# Mutating a helical minibinder against glycogen synthase kinase-3 beta

The starting design is a 71-residue minibinder that lays three helices against a protostome glycogen synthase kinase-3 beta.

Target sequence: MSLKDANKVVTVSAYLGQGDKSKEISYTDTKVIGNGSFGVVYQARLCDTDEVVAVKKVLQDRRFKNRELQIMRQLDHPNIVQLKYFFHFVGERKDDVYLNLVLEFVPETVYRVARRYSRQKETIPILFVKLYMYQLLRSLAYIHHKGICHRDIKPQNLLLNPATGVLKLCDFGRSVVYLFHSLIE

Starting binder: DIEAEFILEDLEKLVDEPSDEDPLKILMKMFKYGFLAAYAALRKKDPKKAKKYAKEFEKLYKEYKKKVKSS

Predicted structure:
């Protein structure tokens, strides 16, 4: 996206991540921060709150419900990235529908932080390693209790805010829902 | 216990990637052994296993230090 396009305000009708209500949202200052086979991730700023968000844009396969969306709508946990809103956008071809997930923005990852320490010939201090481990395990306990397996746990999917020490699990694009056996009754 | 098995399955995927020069792999192994120690202590009530896994966690941190200084 060009610098000129980054100043454009985008206004859409979006659903809240949780519940069934919708509202009009506007965002601006859009820039690409990730690309892959899934689609594109943008950083943007919500106009009403000045909050920085991530917008994950994926081509919607009309034959299937988007699994990531269905999973993320069920999740509400301090160590899991929040789905704030979602909306669909019809592209220039009328058959192309893009799903846009408006997500909480977290500035760093375990991957980037660990690499930064390693470049300085240092380790992440053991206290922070334990703190990050604890938070990851809390997020895993939560999703597995709901019958969800993430299937893509890697340092790039462990988001970090270095100022607060908070870790958040992200990217449920490879996740699956499994049957919960009644053996736990 | 079923939740623990699924948590371990997710964590096992972290340690399966080959890299002998990747401090990140050591860090991810630390997460696995930290979980095993906590599970042994809190759910199994097995302090011997918990201590064993905690020692593995500490050993891995020493390896992590060594790896980052040698790279």
């Amino acid at each position: 996206m060009s610098l000129k396009d980054a100043n454009k305000v985008v206004t859409v009708s979006a659903y809240l991540g949780q519940g069934d209500k919708s509202k009009e949202i506007s965002y601006t200052d859009t820039k690409v921060i990730g690309n892959g086979s899934f689609g594109v991730v943008y950083q943007a700023r919500l106009c009403d709150t000045d909050e920085v968000v991530a917008v994950k844009k994926v081509l919607q396969d009309r034959r299937f419900k988007n699994r990531e969306l269905q999973i993320m709508r069920q999740l509400d946990h301090p160590n899991i990235v929040q789905l704030k809103y979602f909306f669909h956008f019809v592209g220039e071809r009328k058959d192309d529908v893009y799903l846009n997930l408006v997500l909480e923005f977290v500035p760093e990852t375990v991957y980037r932080v660990a690499r930064r320490y390693s470049r300085q010939k240092e380790t992440i201090p053991i206290l922070f390693v334990k703190l990050y481990m604890y938070q990851l395990l809390r997020s895993l306990a939560y999703i597995h209790h709901k019958g969800i397996c993430h299937r893509d746990i890697k340092p790039q999917n462990l988001l970090l805010n270095p100022a607060t020490g908070v870790l958040k699990l992200c990217d449920f694009g490879r996740s699956v829902v499994y049957l919960f056996h009644s053996l736990i009754e | 216990d079923i939740e623990a098995e699924f948590i371990l399955e997710d964590l096992e995927k972290l340690v399966d990637e080959p890299s002998d020069e990747d401090p990140l792999k050591i860090l991810m192994k630390m997460f696995k052994y930290g979980f095993l120690a906590a599970y042994a202590a809190l759910r199994k009530k097995d302090p011997k296993k918990a201590k064993k896994y905690a020692k593995e966690f500490e050993k891995l941190y020493k390896e992590y230090k060594k790896k980052v200084k040698s790279s």

Binder helix 1 runs past target Leu140, His144, His145 and Ile153. Helix 2 covers a largely nonpolar stretch that includes target Val129, Met133, Leu136 and Leu137, and helix 3 follows the target loop from Lys121 to Ile124. Throughout, residues numbered above 100 are the target's and the rest are the binder's.

All structures and effects come from comparing computer predictions, and none is measured. Each trial is judged against the template, the best design up to that point.

## Trial 1: A38L

Once A38L is made, the predicted interaction with the target is strengthened. Ala38 in helix 2 has no stable contact, whereas leucine just reaches target Met133 and Leu137, plausibly filling out the edge of this nonpolar patch. Elsewhere, Glu17 gains contact with Lys154, while the Asp22 salt bridge to Arg115 and the Phe57 contact with Met133 disappear. This design becomes the template.

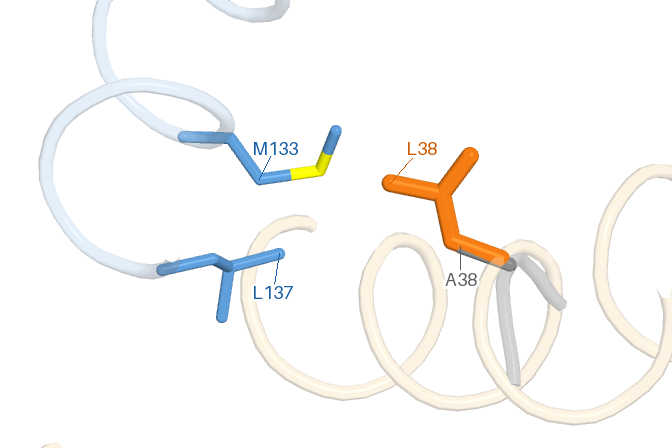
A38L beside target Met133 and Leu137, with the old side chain gray, the new one orange and target residues blue. These views use one predicted model apiece and draw its polar contacts as dashes; a bond that most other predictions lack is treated as absent in the text.

## Trial 2: F31I

What F31I does to predicted binding is weaken it greatly. The Phe31 ring in helix 2 spans target Val129, Tyr132, Met133 and Leu136, but isoleucine reaches only Met133 and Leu136. Tyr61 also loses its hydrogen bond to Thr123. Both side chains are hydrophobic, so size and shape probably matter here. Phe31 stays.

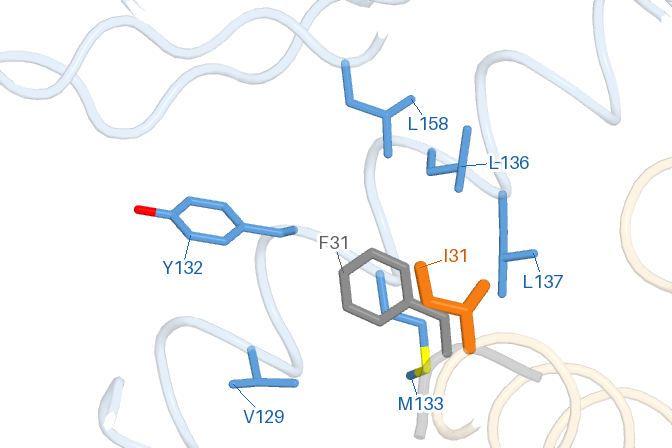
F31I with target Val129, Tyr132, Met133 and Leu136.

## Trial 3: F57A

If F57A is applied, binding is expected to fall sharply. Phe57 in helix 3 rests against target Ile126 and Lys130, and with alanine the model cannot place the binder reliably. A methyl group presumably leaves bare the nonpolar surface that the ring covers, and may also loosen the binder's own packing. The template is unchanged.

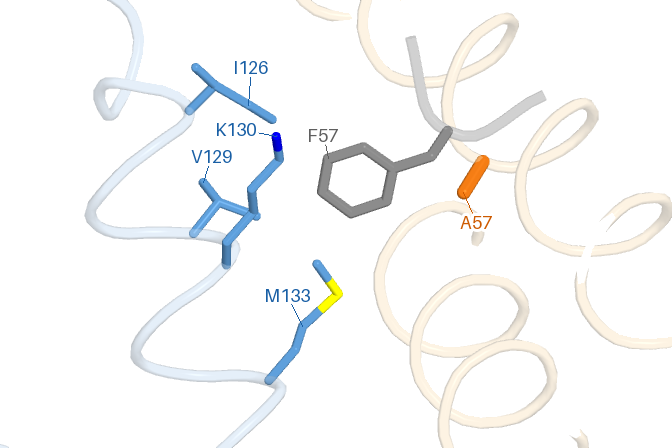
F57A with target Ile126, Val129, Lys130 and Met133.

## Trial 4: Y61E

With Y61E, the modelled interaction is badly undermined. Tyr61 in helix 3 lies against target Thr123 and Ile126, and hydrogen-bonds to Thr123 and to the backbone of Ile124 and Ile126. Glutamate retains only the Ile126 packing. It likely fails to replace a side chain that offers both a flat ring and a hydroxyl able to donate and accept hydrogen bonds. Tyr61 is kept.

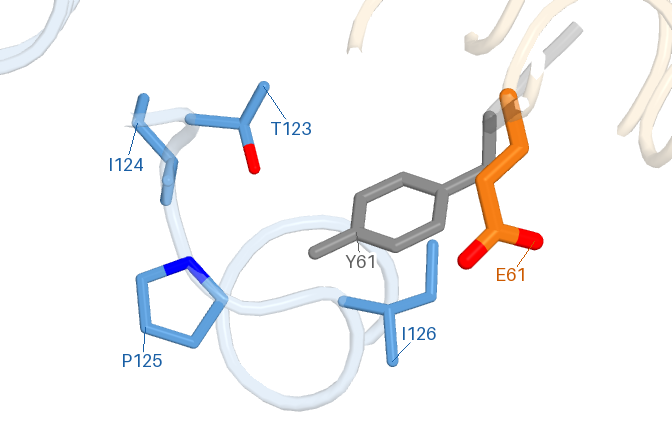
Y61E with target Thr123, Ile124, Pro125 and Ile126.

## Trial 5: E17V/F31L/F35H/F57I

What E17V/F31L/F35H/F57I does to computed binding is weaken it. Val17 gives up target Lys154, Leu31 loses Val129 and Leu136, and Ile57 trades Ile126 and Lys130 for Met133. His35 keeps Leu137 and adds Leu140, and Glu9 forms a salt bridge with Arg151. These gains may not make up for the lost aromatic packing, though no single mutation can be blamed. None is carried forward.

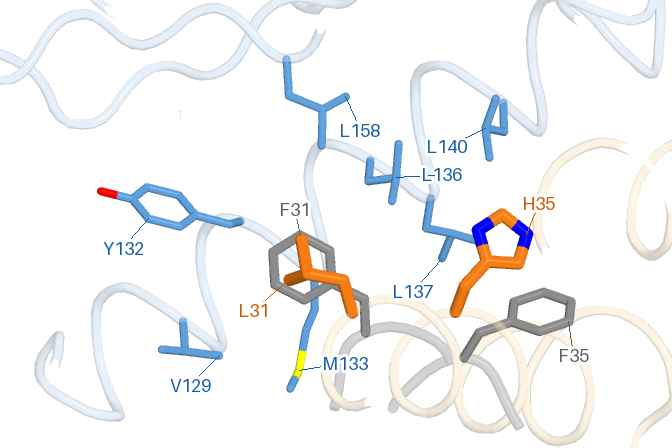
F31L and F35H with target Val129, Tyr132, Met133, Leu136, Leu137 and Leu140.

## Trial 6: L27Q

If L27Q is applied, predicted binding drops steeply. Leu27 in helix 2 sits against target Val129, and the glutamine variant has no dependable docked arrangement. A likely reason is that an amide is costly to bury against a valine side chain, which offers it no hydrogen-bond partner. Leu27 remains.

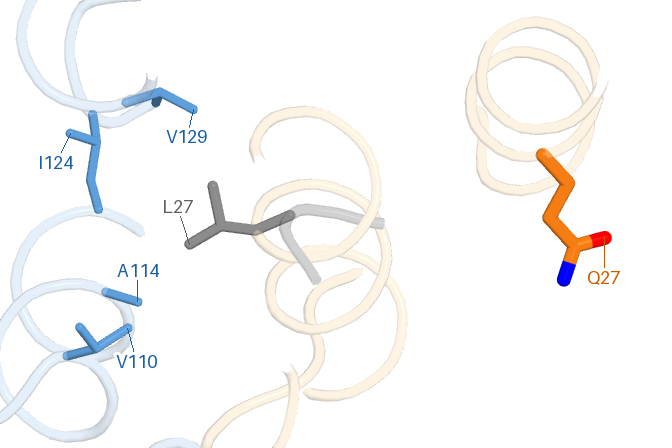
L27Q, laid onto the earlier design's pose, with target Val110, Ala114, Ile124 and Val129.

## Trial 7: I2L/F6R/P18N/A54L

Once I2L/F6R/P18N/A54L is made, the modelled interaction is stronger. Arg6 in helix 1 lies against target His144 and Tyr178, as phenylalanine does, and loop residue 18 still only grazes Pro155. Positions 2 and 54 have no stable target contact before or after. The contacts therefore do not explain the gain, and it cannot be credited to one mutation. All four enter the template.

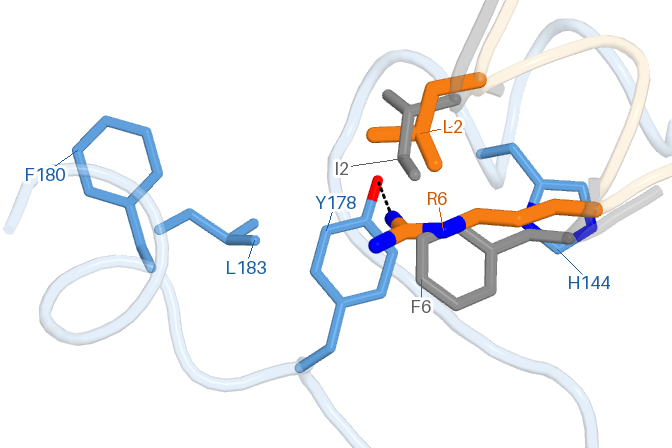
F6R and I2L with target His144, Tyr178, Phe180 and Leu183.

## Trial 8: R6N/M28P/F31M/V68Y

R6N/M28P/F31M/V68Y greatly weakens predicted binding, and no trustworthy complex emerges. In the template, Arg6 meets target His144 and Tyr178, Met28 meets Pro155, Phe31 covers the patch around Met133, and Val68 fits against the Lys121 loop. Proline could disrupt helix 2, methionine lacks the ring's breadth, and tyrosine may crowd the loop, but these effects cannot be separated. The set is dropped.

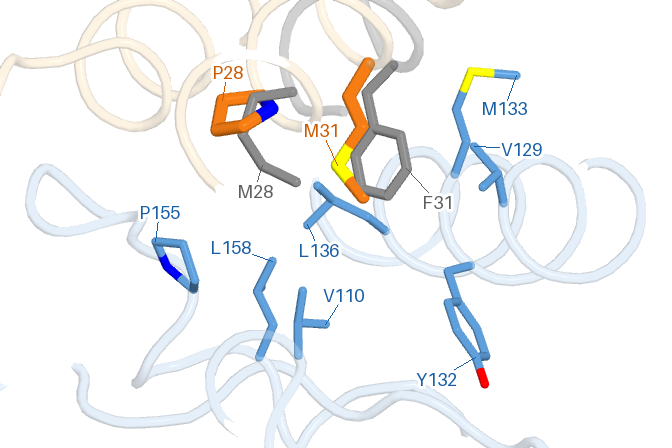
F31M and M28P with target Val129, Tyr132, Met133, Leu136 and Pro155.

## Trial 9: E3L/I7V/L11I/L14A

If E3L/I7V/L11I/L14A is applied, computed binding goes far down. All four sit in helix 1. Leu14 contacts target Ile153, Lys154, Pro155 and Leu158, whereas alanine only brushes Ile153 and Lys154. Ile11 loses Leu137, Val7 exchanges Ala141 for His144, and Leu3 moves from His145 to His144 and Tyr178. Thinner hydrophobic packing along the helix is a plausible collective cause. The template stands.

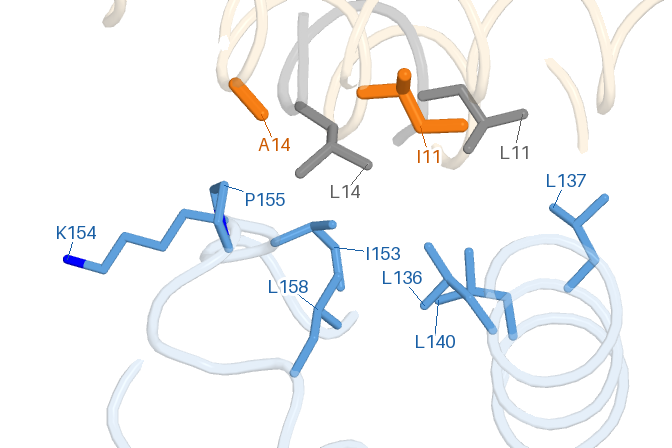
L14A and L11I with target Leu137, Ile153, Lys154, Pro155 and Leu158.

## Trial 10: E3I/L24Q/L38V/S71Q

Once E3I/L24Q/L38V/S71Q is made, the predicted interaction is severely undermined. Ile3 lightly touches target His144 and His145. Gln24 keeps Tyr111 and Pro155, adding Ala114 and a hydrogen bond to the Tyr111 backbone, while Gln71 preserves the backbone bond to Lys121. Val38 no longer reaches Met133 or Leu137, and Leu11 also loses Leu137. The new hydrogen bond apparently does not offset the losses, and the set is discarded.

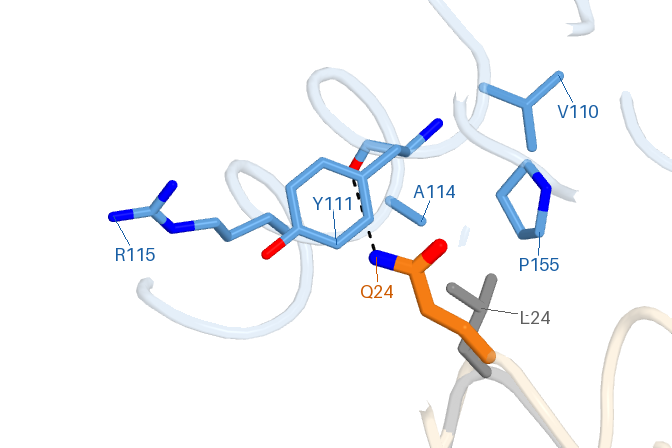
L24Q with target Tyr111, Ala114, Arg115 and Pro155.

## Trial 11: E58D

What E58D does to modelled binding is weaken it greatly. Neither side chain at this helix 3 position has a stable target contact, so direct interactions do not explain the result. Distant contacts shift, with Leu14 losing target Leu158 and Phe31 losing Val129. Aspartate favors helices less than glutamate does, which might alter how the binder sits. Glu58 stays.

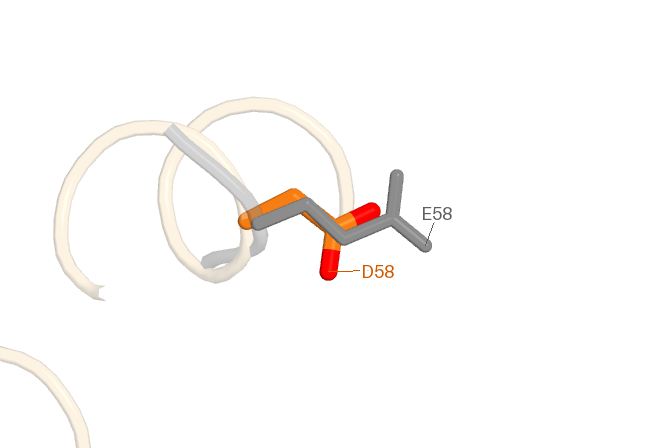
E58D, with no target residue close enough to be drawn.

## Trial 12: E3I

If E3I is applied alone, predicted binding goes up. Glu3, near the start of helix 1, contacts target His145, while isoleucine lies against both His144 and His145. A nonpolar side chain may cover the histidine rings better than a carboxylate does. This suggests that the loss in trial 10 comes from the other mutations or from the combination. Ile3 joins the template.

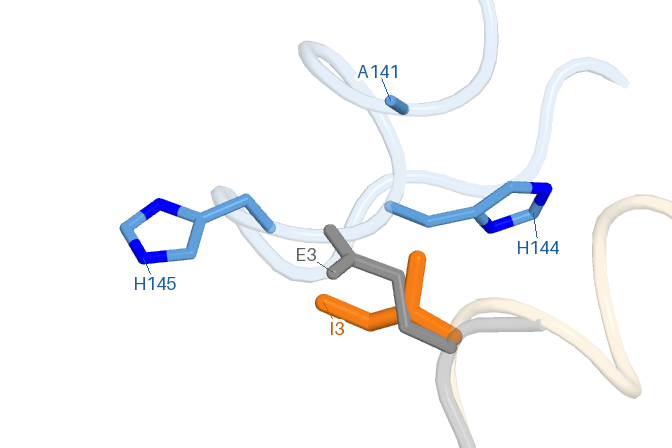
E3I with target Ala141, His144 and His145.

## Trial 13: N18H/F35M/F57M/V68L

With N18H/F35M/F57M/V68L, the computed interaction is much weaker, and the binder's placement becomes uncertain. In the template, Asn18 grazes target Pro155, Phe35 meets Leu137, Phe57 meets Ile126 and Lys130, and Val68 lies along the Lys121 loop. Flexible methionines may stand in poorly for rigid rings, consistent with the earlier Phe57 replacements, but no mutation is isolated here. None is retained.

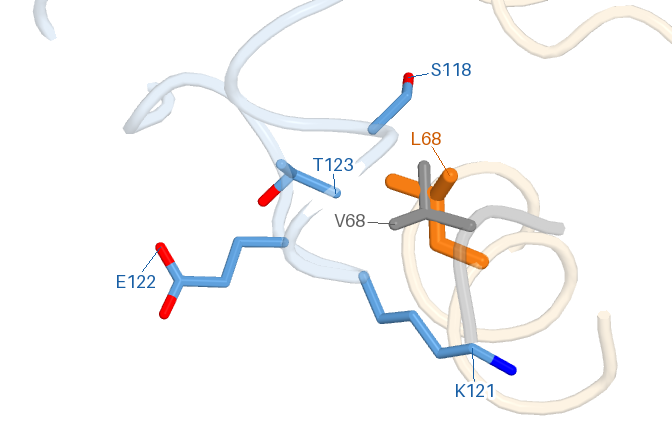
V68L with target Ser118, Lys121, Glu122 and Thr123.

## Trial 14: R6H/L14I/Y64L/V68A

What R6H/L14I/Y64L/V68A does to predicted binding is reduce it sharply. His6 keeps its packing and adds a hydrogen bond to target Tyr178, and Leu64 still meets Thr123. However, Ile14 loses Lys154 and Leu158, and Ala68 loses Ser118 and Thr123. Poorer packing in both helix 1 and helix 3 may outweigh the added bond. The template is kept.

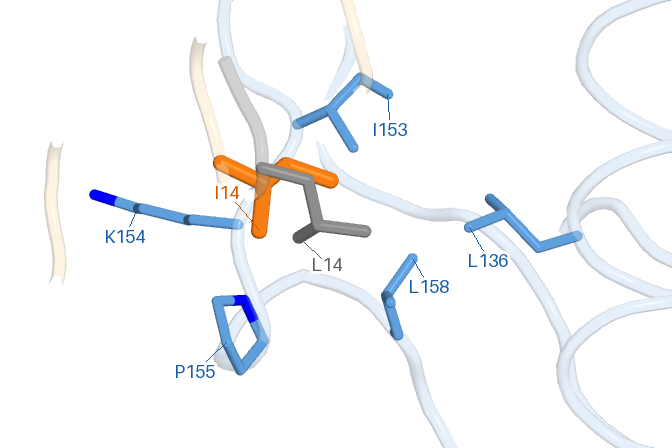
L14I with target Ile153, Lys154, Pro155 and Leu158.

## Trial 15: I7V/D10H/L11F/Y64I

If I7V/D10H/L11F/Y64I is applied, binding is expected to plunge, and the model settles on no reliable complex. The template has Ile7 against target Leu140 and Ala141, Asp10 hydrogen-bonded to His144, Leu11 against Leu137, and Tyr64 against Thr123. Resizing three neighbors on one face of helix 1 could spoil its fit, though the cause is unresolved. The set is not adopted.

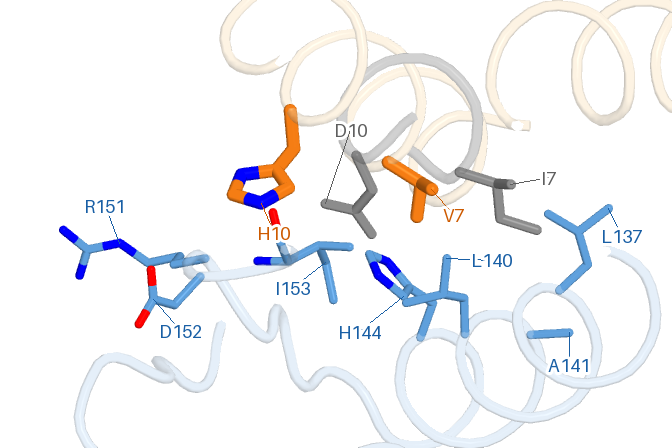
D10H and I7V with target Leu140, Ala141, His144, Arg151 and Ile153.

## Trial 16: D10Q

Once D10Q is made, the modelled interaction is heavily undermined. Asp10 in helix 1 hydrogen-bonds to target His144 and touches Leu140 and Ile153, while glutamine keeps only Ile153. The short carboxylate seems to have the length and charge that suit this spot, which a longer, neutral amide lacks. Asp10 remains.

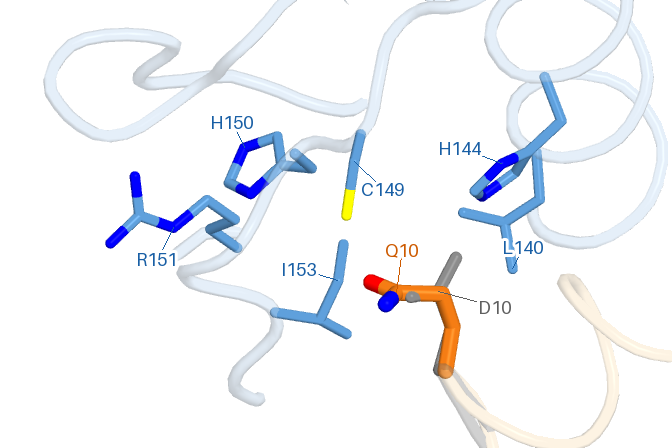
D10Q with target Leu140, His144, Arg151 and Ile153.

## Trial 17: V68K

What V68K does to predicted binding is weaken it greatly. Val68, near the end of helix 3, fits against target Ser118, Lys121, Glu122 and Thr123. Lysine gains a hydrogen bond to Ser118 but loses Lys121, and Tyr61 loses both its packing and its hydrogen bond with Thr123. The long, charged side chain may disturb how the helix meets the loop. Val68 stays.

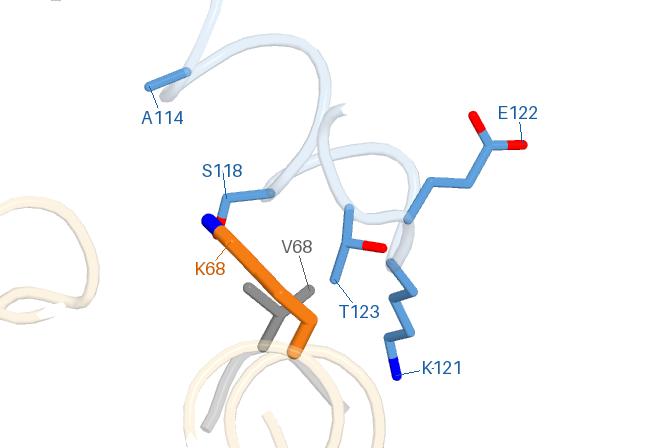
V68K with target Ser118, Lys121, Glu122 and Thr123.

## The overall best design

The best design comes from trial 12 and carries I2L/E3I/F6R/P18N/A38L/A54L. Its interface is modelled with confidence, and it is predicted to bind far better than the starting design.

Final binder: DLIAERILEDLEKLVDENSDEDPLKILMKMFKYGFLALYAALRKKDPKKAKKYLKEFEKLYKEYKKKVKSS

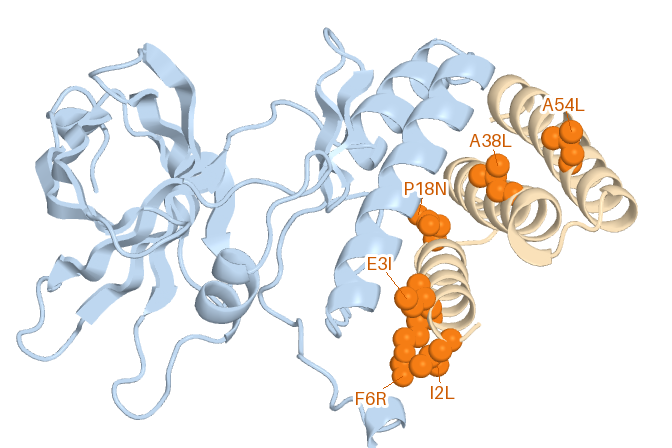
The whole final complex, with the target pale blue, the binder pale orange and side chains that differ from the start shown as orange spheres.

## What this target wants from a binder

The predictions favor broad hydrophobic cover of the target surface from Ile126 to Leu137, with phenylalanine at binder positions 31 and 57, leucine at 27, and leucine over alanine at 38. Along the target's Lys121 loop, they favor Tyr61 for its ring and hydrogen bonds, and compact, nonpolar Val68. On helix 1, they favor isoleucine at 3 against target His144 and His145, and aspartate at 10 bonded to His144. Ile7, Leu11, Leu14, Leu24, Met28, Phe35 and Tyr64 supply further packing and Arg6 is accommodated, but these positions vary only in groups, so their needs are less certain.

The predictions argue against shrinking the central aromatics, placing polar groups on the nonpolar patch, and trading close packing for an extra hydrogen bond. They also disfavor aspartate at 58, so even a conservative mutation away from the target deserves checking.